Client: The target is a DUF4365 domain-containing protein from Bacteroidota: MKVISKRNTSLPIILLMTIEQIKEKLSNAFVSVIANYKGYKLQKPDDTGGVDFSVTFDHIQNRNGKQRHIQSGKYIELQLKATERHRIAFGENNLKFDLEVKTYNDLISRFNDGNAPLVLMLAILPDEQEEWAQIGENNLNLNQIVYYFYPNEHMQESQNQSTIRVEIPYANKIGIDFFQELFAQHYA

The starting minibinder is: SEIEEAIEYYRVALRQIEEMIRELENDPDPDARIQIGDTLYSLEDLRAYARSARRTIRRLEAMQ

Folding the sequences together gives this model.
């Protein structure tokens, strides 16, 4: 890969983050909204490859007539991917997305051997960048649709060299109650 | 005017971006990048910023 360096002295240049960096940050914002709005805590682990966030909550405990919050000890871990709509093959009952094989195998390995679930969140943005974030009269629109992928017992690690096509049911669309449902499913 | 000054700001920026686009388009390496500070910009990144600047200019011109 050839790199052509430019001096950072031209004041009228409006070049900030790259497209990929912007997509990543917007998907992070979506997760923060869905989790924090319902009272879940997000933590960003240091130096942990393949995990973008850890999600947890606190218990309310009564001690000596006082209430206090203590950590539940229950965690769900997230890996986030952001992509544009044209990269997705939409079928009748599911969407199809080409996922890096390393990422896929990490999800399978964590499903089989991990204590805390690892869930992939796939954020799908419009192809037109100007549509990604908009201020309406009474709201902020983050125009993305997010689906989750979580393995089942029939899925196995792949021997592919680069990517594997995963299928995600439309029922896996993430709504406002996602973390409530996910914690109930895994820790009820 | 404030609108005319904003238009000129974006026109200068657009010209700079277009020069960098031409440099990458003429490079035999299809994966060549422009580095500004610690950031590596692809041809796709630069084209996106150029489109954004053109759109902004059109909006400002429509306000005159």
């Amino acid at each position: 890969m050839k790199v052509i360096s430019k001096r950072n002295t031209s004041l009228p240049i409006i070049l900030l983050m790259t497209i990929e960096q912007i997509k990543e940050k917007l998907s992070n914002a979506f997760v923060s909204v869905i989790a924090n709005y319902k009272g879940y805590k997000l933590q960003k682990p240091d130096d942990t490859g393949g995990v973008d966030f850890s999600v947890t909550f606190d218990h309310i405990q009564n001690r000596n007539g006082k209430q206090r919050h203590i950590q539940s000890g229950k965690y769900i871990e997230l890996q986030l991917k952001a992509t544009e709509r044209h990269r997705i093959a939409f079928g009748e009952n599911n969407l199809k997305f080409d996922l890096e094989v390393k990422t896929y195998n990490d999800l399978i390995s964590r499903f089989n051997d991990g204590n805390a679930p690892l869930v992939l969140m796939l954020a799908i943005l419009p192809d037109e960048q100007e549509e990604w974030a908009q201020i309406g009269e009474n709201n902020l629109n983050l125009n993305q649709i997010v689906y989750y992928f979580y393995p089942n017992e029939h899925m196995q690690e792949s021997q592919n060299q680069s990517t594997i096509r995963v299928e995600i049911p439309y029922a896996n669309k993430i709504g406002i109650d996602f973390f409530q449902e996910l914690f109930a499913q895994h820790y009820a | 005017s404030e609108i005319e000054e904003a238009i000129e700001y974006y026109r200068v920026a657009l010209r700079q971006i277009e020069e960098m686009i031409r440099e990458l388009e003429n490079d035999p390496d299809p994966d060549a990048r422009i580095q500004i500070g610690d950031t590596l910009y692809s041809l796709e990144d630069l084209r996106a910023y150029a489109r954004s600047a053109r759109r902004t200019i059109r909006r400002l011109e429509a306000m005159q």

Consultant: All structures and binding outcomes here are computed estimates, and none has been measured.

Client: What is the predicted verdict on I17L+Y49L: tighter, looser or the same?

Consultant: Looser, so the starting design remains the reference. Binder I17, in helix 1, rests against target I14 and L15. Binder Y49, in helix 2, touches target L15 and hydrogen-bonds to the backbone of L16 and M17. Leucine cannot make those side-chain bonds, but the mutant has no reliable pose, and either edit could be responsible.

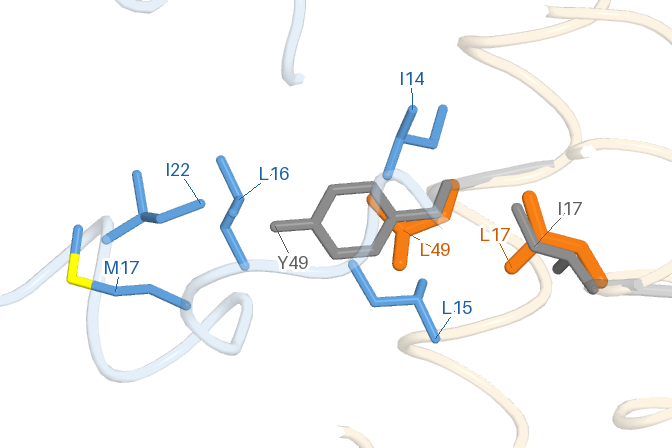
I17L+Y49L laid onto the earlier pose near target I14 to M17, with old side chains gray, new ones orange and target residues blue. The close-ups each come from a single predicted structure, whose polar contacts are dashed; a bond that most other predictions lack is treated as absent in the text.

Client: Does Y49I alone enhance predicted binding?

Consultant: No, it reduces it, and the placement is again uncertain. Isoleucine lacks both the ring and the hydroxyl, so the starting pose may depend on tyrosine's reach or hydrogen bonds.

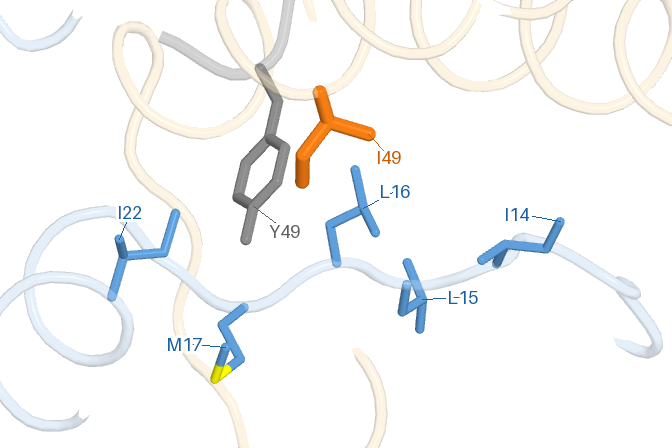
Y49I with target I14 to M17 and I22.

Client: True or false: A13L+D29N is expected to outperform the reference.

Consultant: False, it is expected to underperform. Binder A13, in helix 1, sits against target P12 and I14, while loop residue D29 hydrogen-bonds to the backbone of target K2. Crowding by leucine or loss of the negative charge could matter, but no dependable pose emerges to show which.

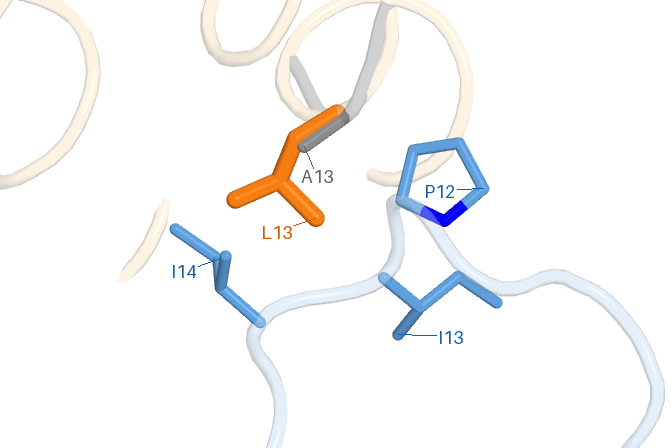
A13L laid onto the earlier pose beside target P12, I13 and I14.

Client: I need a binder at least as good as the reference. Does Q16G+A48I clear that bar?

Consultant: Yes, it is predicted to surpass it and becomes the reference. Binder position 16, in helix 1, only grazes the target either way. Position 48, in helix 2, trades target I19 for H86 and D127. The pose shifts too: helix 1 leaves target I14 and gains contacts with L11 and L15. The larger isoleucine may help seat this arrangement, though the two edits share the credit.

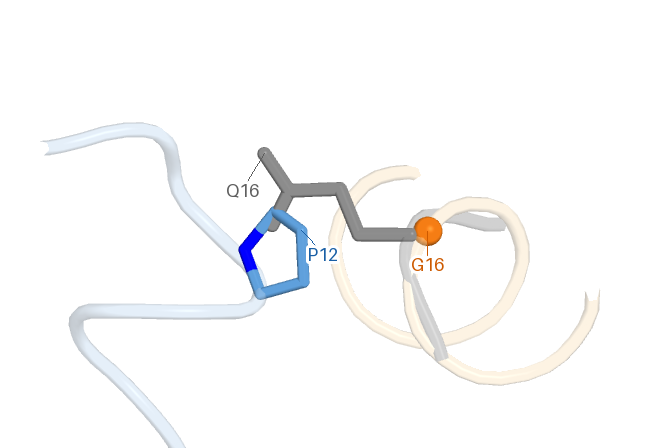
Q16G near target P12, with the old binder laid onto the new pose.

Client: Does G16L+M20W lose predicted affinity?

Consultant: Yes, so it is dropped. Both helix 1 positions go from marginal contact to real packing, the leucine on target P12 and the tryptophan on target K6, I13 and L16. However, binder I36 loses target M17. The added bulk may disturb neighboring contacts more than it helps.

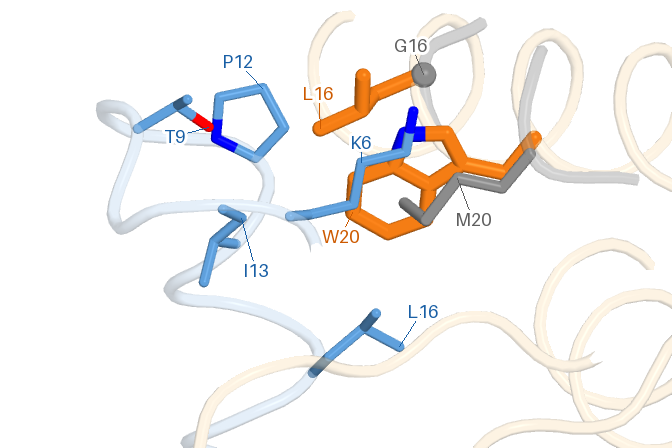
G16L+M20W with target K6, P12, I13 and L16.

Client: Is D27E+R55S modelled as tighter, looser or the same?

Consultant: Much looser, with no trustworthy pose. Binder D27, in a loop, forms a salt bridge with target K2, and R55, in helix 2, pairs with target E128 and E130. Glutamate keeps its charge whereas serine has none, which casts suspicion on R55S without proving it.

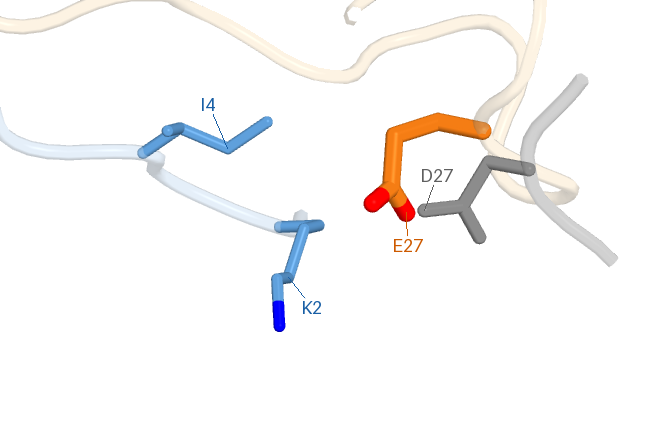
D27E beside target K2 and I4.

Client: Does Q35D+Y41K enhance predicted binding?

Consultant: No, it reduces it greatly, leaving the pose unresolved. Binder Q35, in strand 1, pairs through its backbone with target I4 and K6 and hydrogen-bonds to S5. Binder Y41, in strand 2, lies against target L16 and E20 and hydrogen-bonds to E20. Aspartate generally suits strands poorly and lysine cannot reproduce a flat ring, so either could hurt.

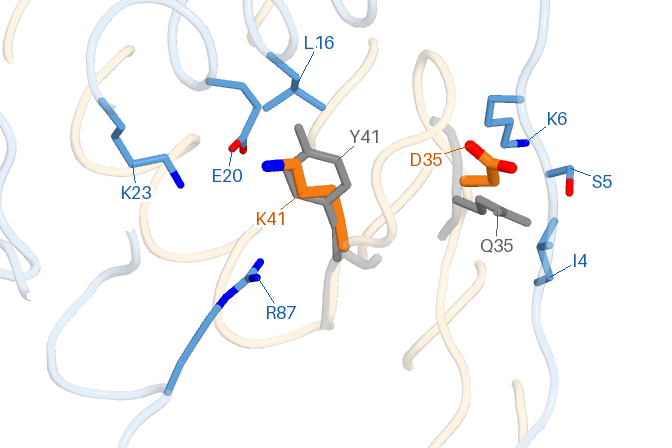
Q35D+Y41K laid onto the earlier pose near target I4, S5, K6, L16 and E20.

Client: True or false: T39H would beat the reference in predicted binding.

Consultant: True, and it becomes the reference. In binder strand 2, threonine touches only target E20, while histidine also reaches M17. Its ring probably covers this partly hydrophobic, partly charged surface better.

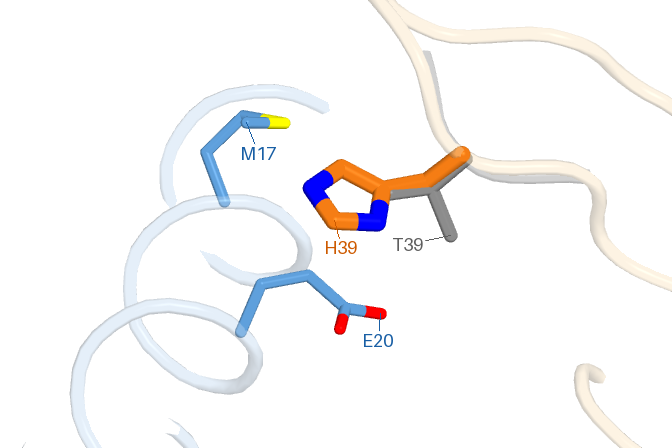
T39H with target M17 and E20.

Client: Does A32L+Y49W at least match the reference?

Consultant: No, it is predicted to fall short. In the binder loop, A32 only brushes target K2, whereas leucine contacts K2, V3 and I4, but binder D27 and D29 lose hold of K2. At binder position 49, tryptophan keeps target L16 and I19 and adds Q129 and W132, yet lacks tyrosine's hydrogen bonds to K23 and E84. The lost polar contacts may outweigh the extra packing.

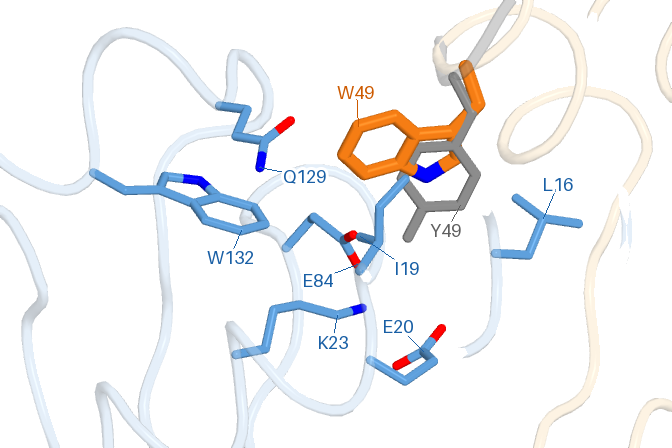
Y49W among target L16, I19, K23, E84, Q129 and W132.

Client: Does S52N lose computed affinity?

Consultant: No, it gains affinity and is carried forward. Serine, in binder helix 2, hardly reaches target Q129 and E130. Asparagine lies against Q129 and hydrogen-bonds to the backbone of D127 and Q129. Its longer amide apparently spans a gap that serine cannot.

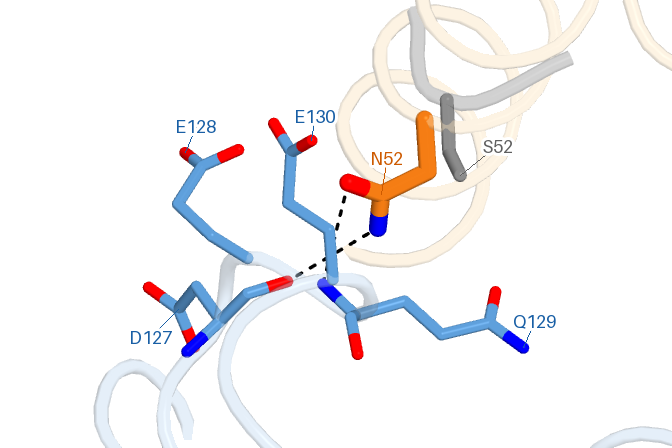
S52N beside target D127 to E130.

Client: What is the predicted verdict on D27E alone?

Consultant: About the same, so the reference keeps D27. Glutamate still touches target K2 and adds I4, but the salt bridge disappears. This points further toward R55S as the cause of the earlier large loss, although the reference has since changed.

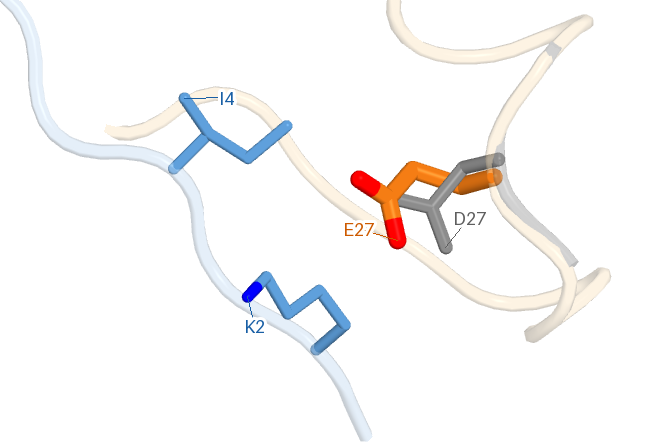
D27E with target K2 and I4.

Client: Does Y9F+Y49T enhance expected binding?

Consultant: Yes, and both edits enter the reference. In binder helix 1, phenylalanine keeps target L11 and L15 and adds I14, a hydrophobic patch well suited to a plain ring. Threonine at binder position 49 retains only target L16, giving up I19 and the hydrogen bonds to K23 and E84. Tyrosine there is thus dispensable in this setting, but neither edit can be credited alone.

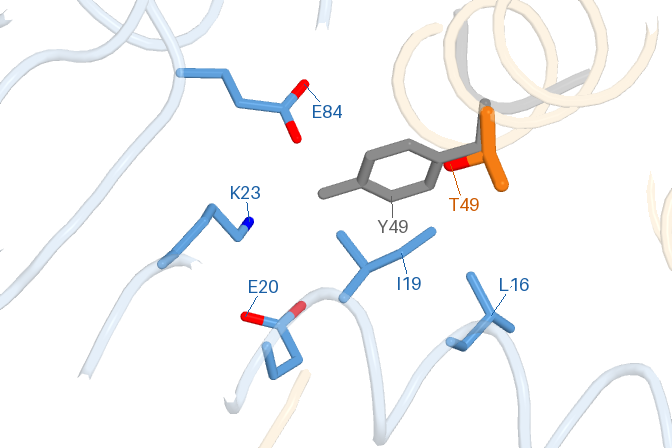
Y49T with target L16, I19, K23 and E84.

Client: True or false: I36V+H39I is predicted to outperform the reference.

Consultant: False, it underperforms in the model. In the binder's strands, the shorter valine keeps target I13 and M17 but loses K6, and isoleucine at 39 keeps target E20 but loses M17. Binder Q35 also loses its hydrogen bond to target S5. Both replacements seem to lack the necessary reach.

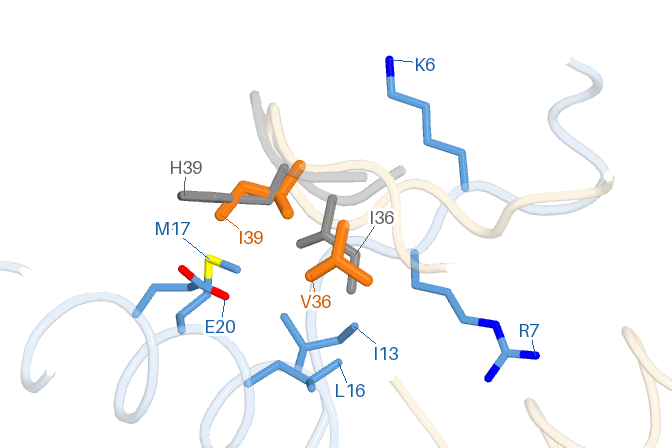
I36V+H39I with target K6, I13, M17 and E20.

Client: Is R33L+T49L at least as good as the reference?

Consultant: No, its predicted binding falls far short. The edited residues' contacts do not explain this: binder position 33, in strand 1, still touches target M1 and pairs with the K2 and I4 backbone, and position 49 still touches target L16. Helix 1 does rearrange, with binder A13 losing target L11, M20 losing target P12, and E23 switching its salt bridge from target K6 to R7.

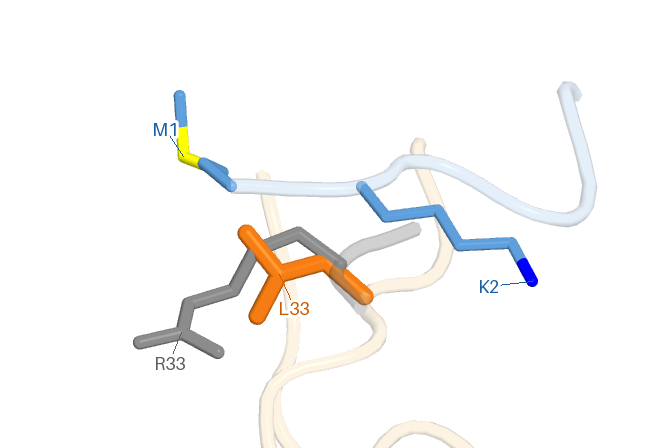
R33L beside target M1 and K2.

Client: Does E44A lose predicted affinity?

Consultant: No, it is essentially preserved, and the reference stays. Binder E44, in helix 2, rests on target H86, which alanine scarcely reaches. That contact seems to contribute little.

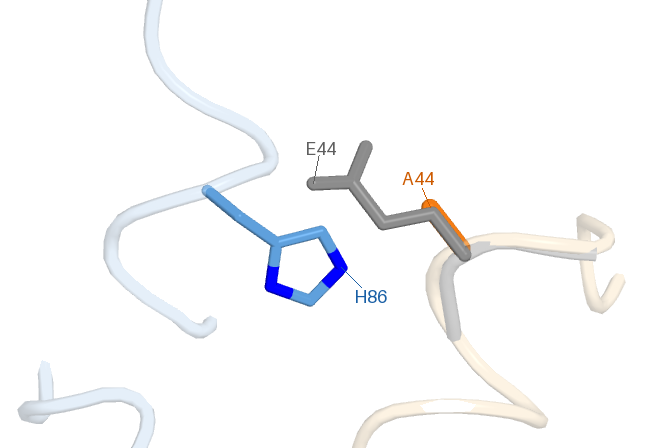
E44A beside target H86.

Client: Is L46I computed to be tighter, looser or the same?

Consultant: About the same, so the reference keeps L46. Either side chain contacts target L16 from binder helix 2, suggesting that both hydrophobic shapes fit. Binder I17 and I36 also pick up target L16, without clear benefit.

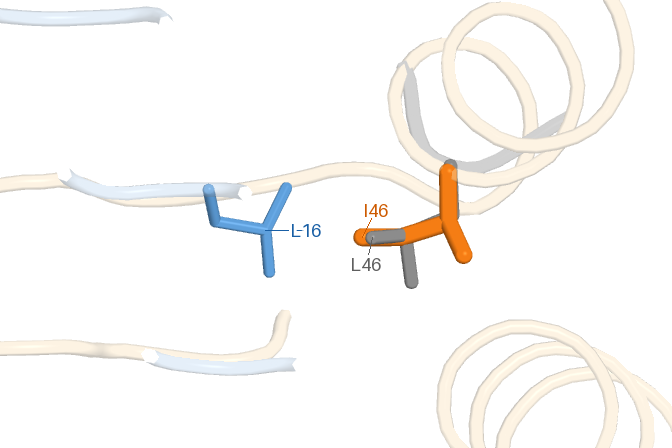
L46I beside target L16.

Client: Does N52S enhance predicted binding?

Consultant: No, it reduces it sharply. The binder's hydrogen bonds to the target D127 and Q129 backbone vanish, and serine merely skims target E20. Together with the earlier gain from S52N, this supports asparagine as an anchor.

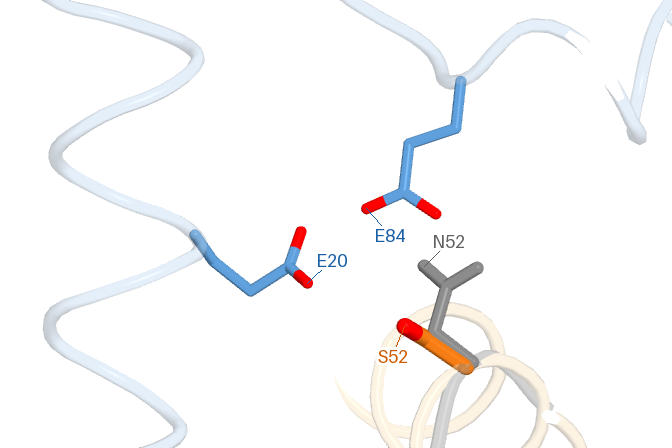
N52S with target E20 and E84, the old binder laid onto the new pose.

Client: Which design is best overall?

Consultant: The one carrying Y9F+Q16G+T39H+A48I+Y49T+S52N, predicted to bind far better than the start, with a confidently modelled interface: SEIEEAIEFYRVALRGIEEMIRELENDPDPDARIQIGDHLYSLEDLRITARNARRTIRRLEAMQ

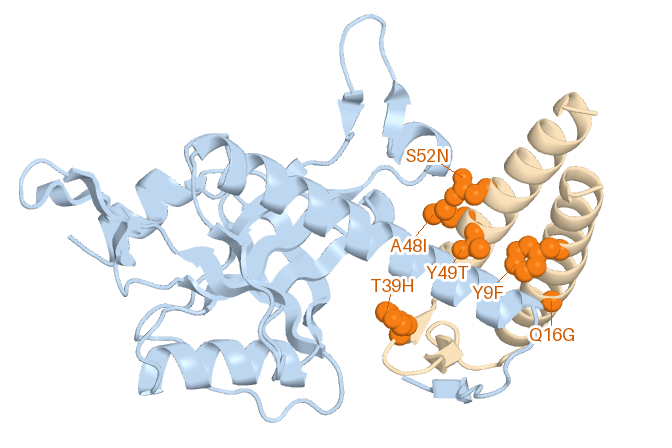
The final complex, with the target pale blue, the binder pale orange and side chains that differ from the start as orange spheres.

Client: What does this target want from a binder?

Consultant: The predictions favor a strand at binder positions 33 to 35 paired with the backbone of target K2, I4 and K6, with binder D27 and E23 nearby to meet the two lysines. Hydrophobic binder residues F9, V12 and A13 cover the patch formed by target L11, I14 and L15, while I36, H39, Y41 and L46 gather around target L16 and M17.

On helix 2, binder I48 meets target H86 and D127, D45 pairs with target R87, and R51 pairs with target E128. The best-supported individual choices are histidine at binder position 39 and asparagine at 52. Alanine at 44 and isoleucine at 46 are tolerated.

The predictions argue against serine at 52. Mostly from paired edits, they also discourage added bulk at 13, 16, 20 and 32, shortening I36, charged replacements at 35 and 41, removing the arginines at 33 and 55, and leucine, isoleucine or tryptophan at 49. Extra packing tends not to pay when it displaces existing contacts.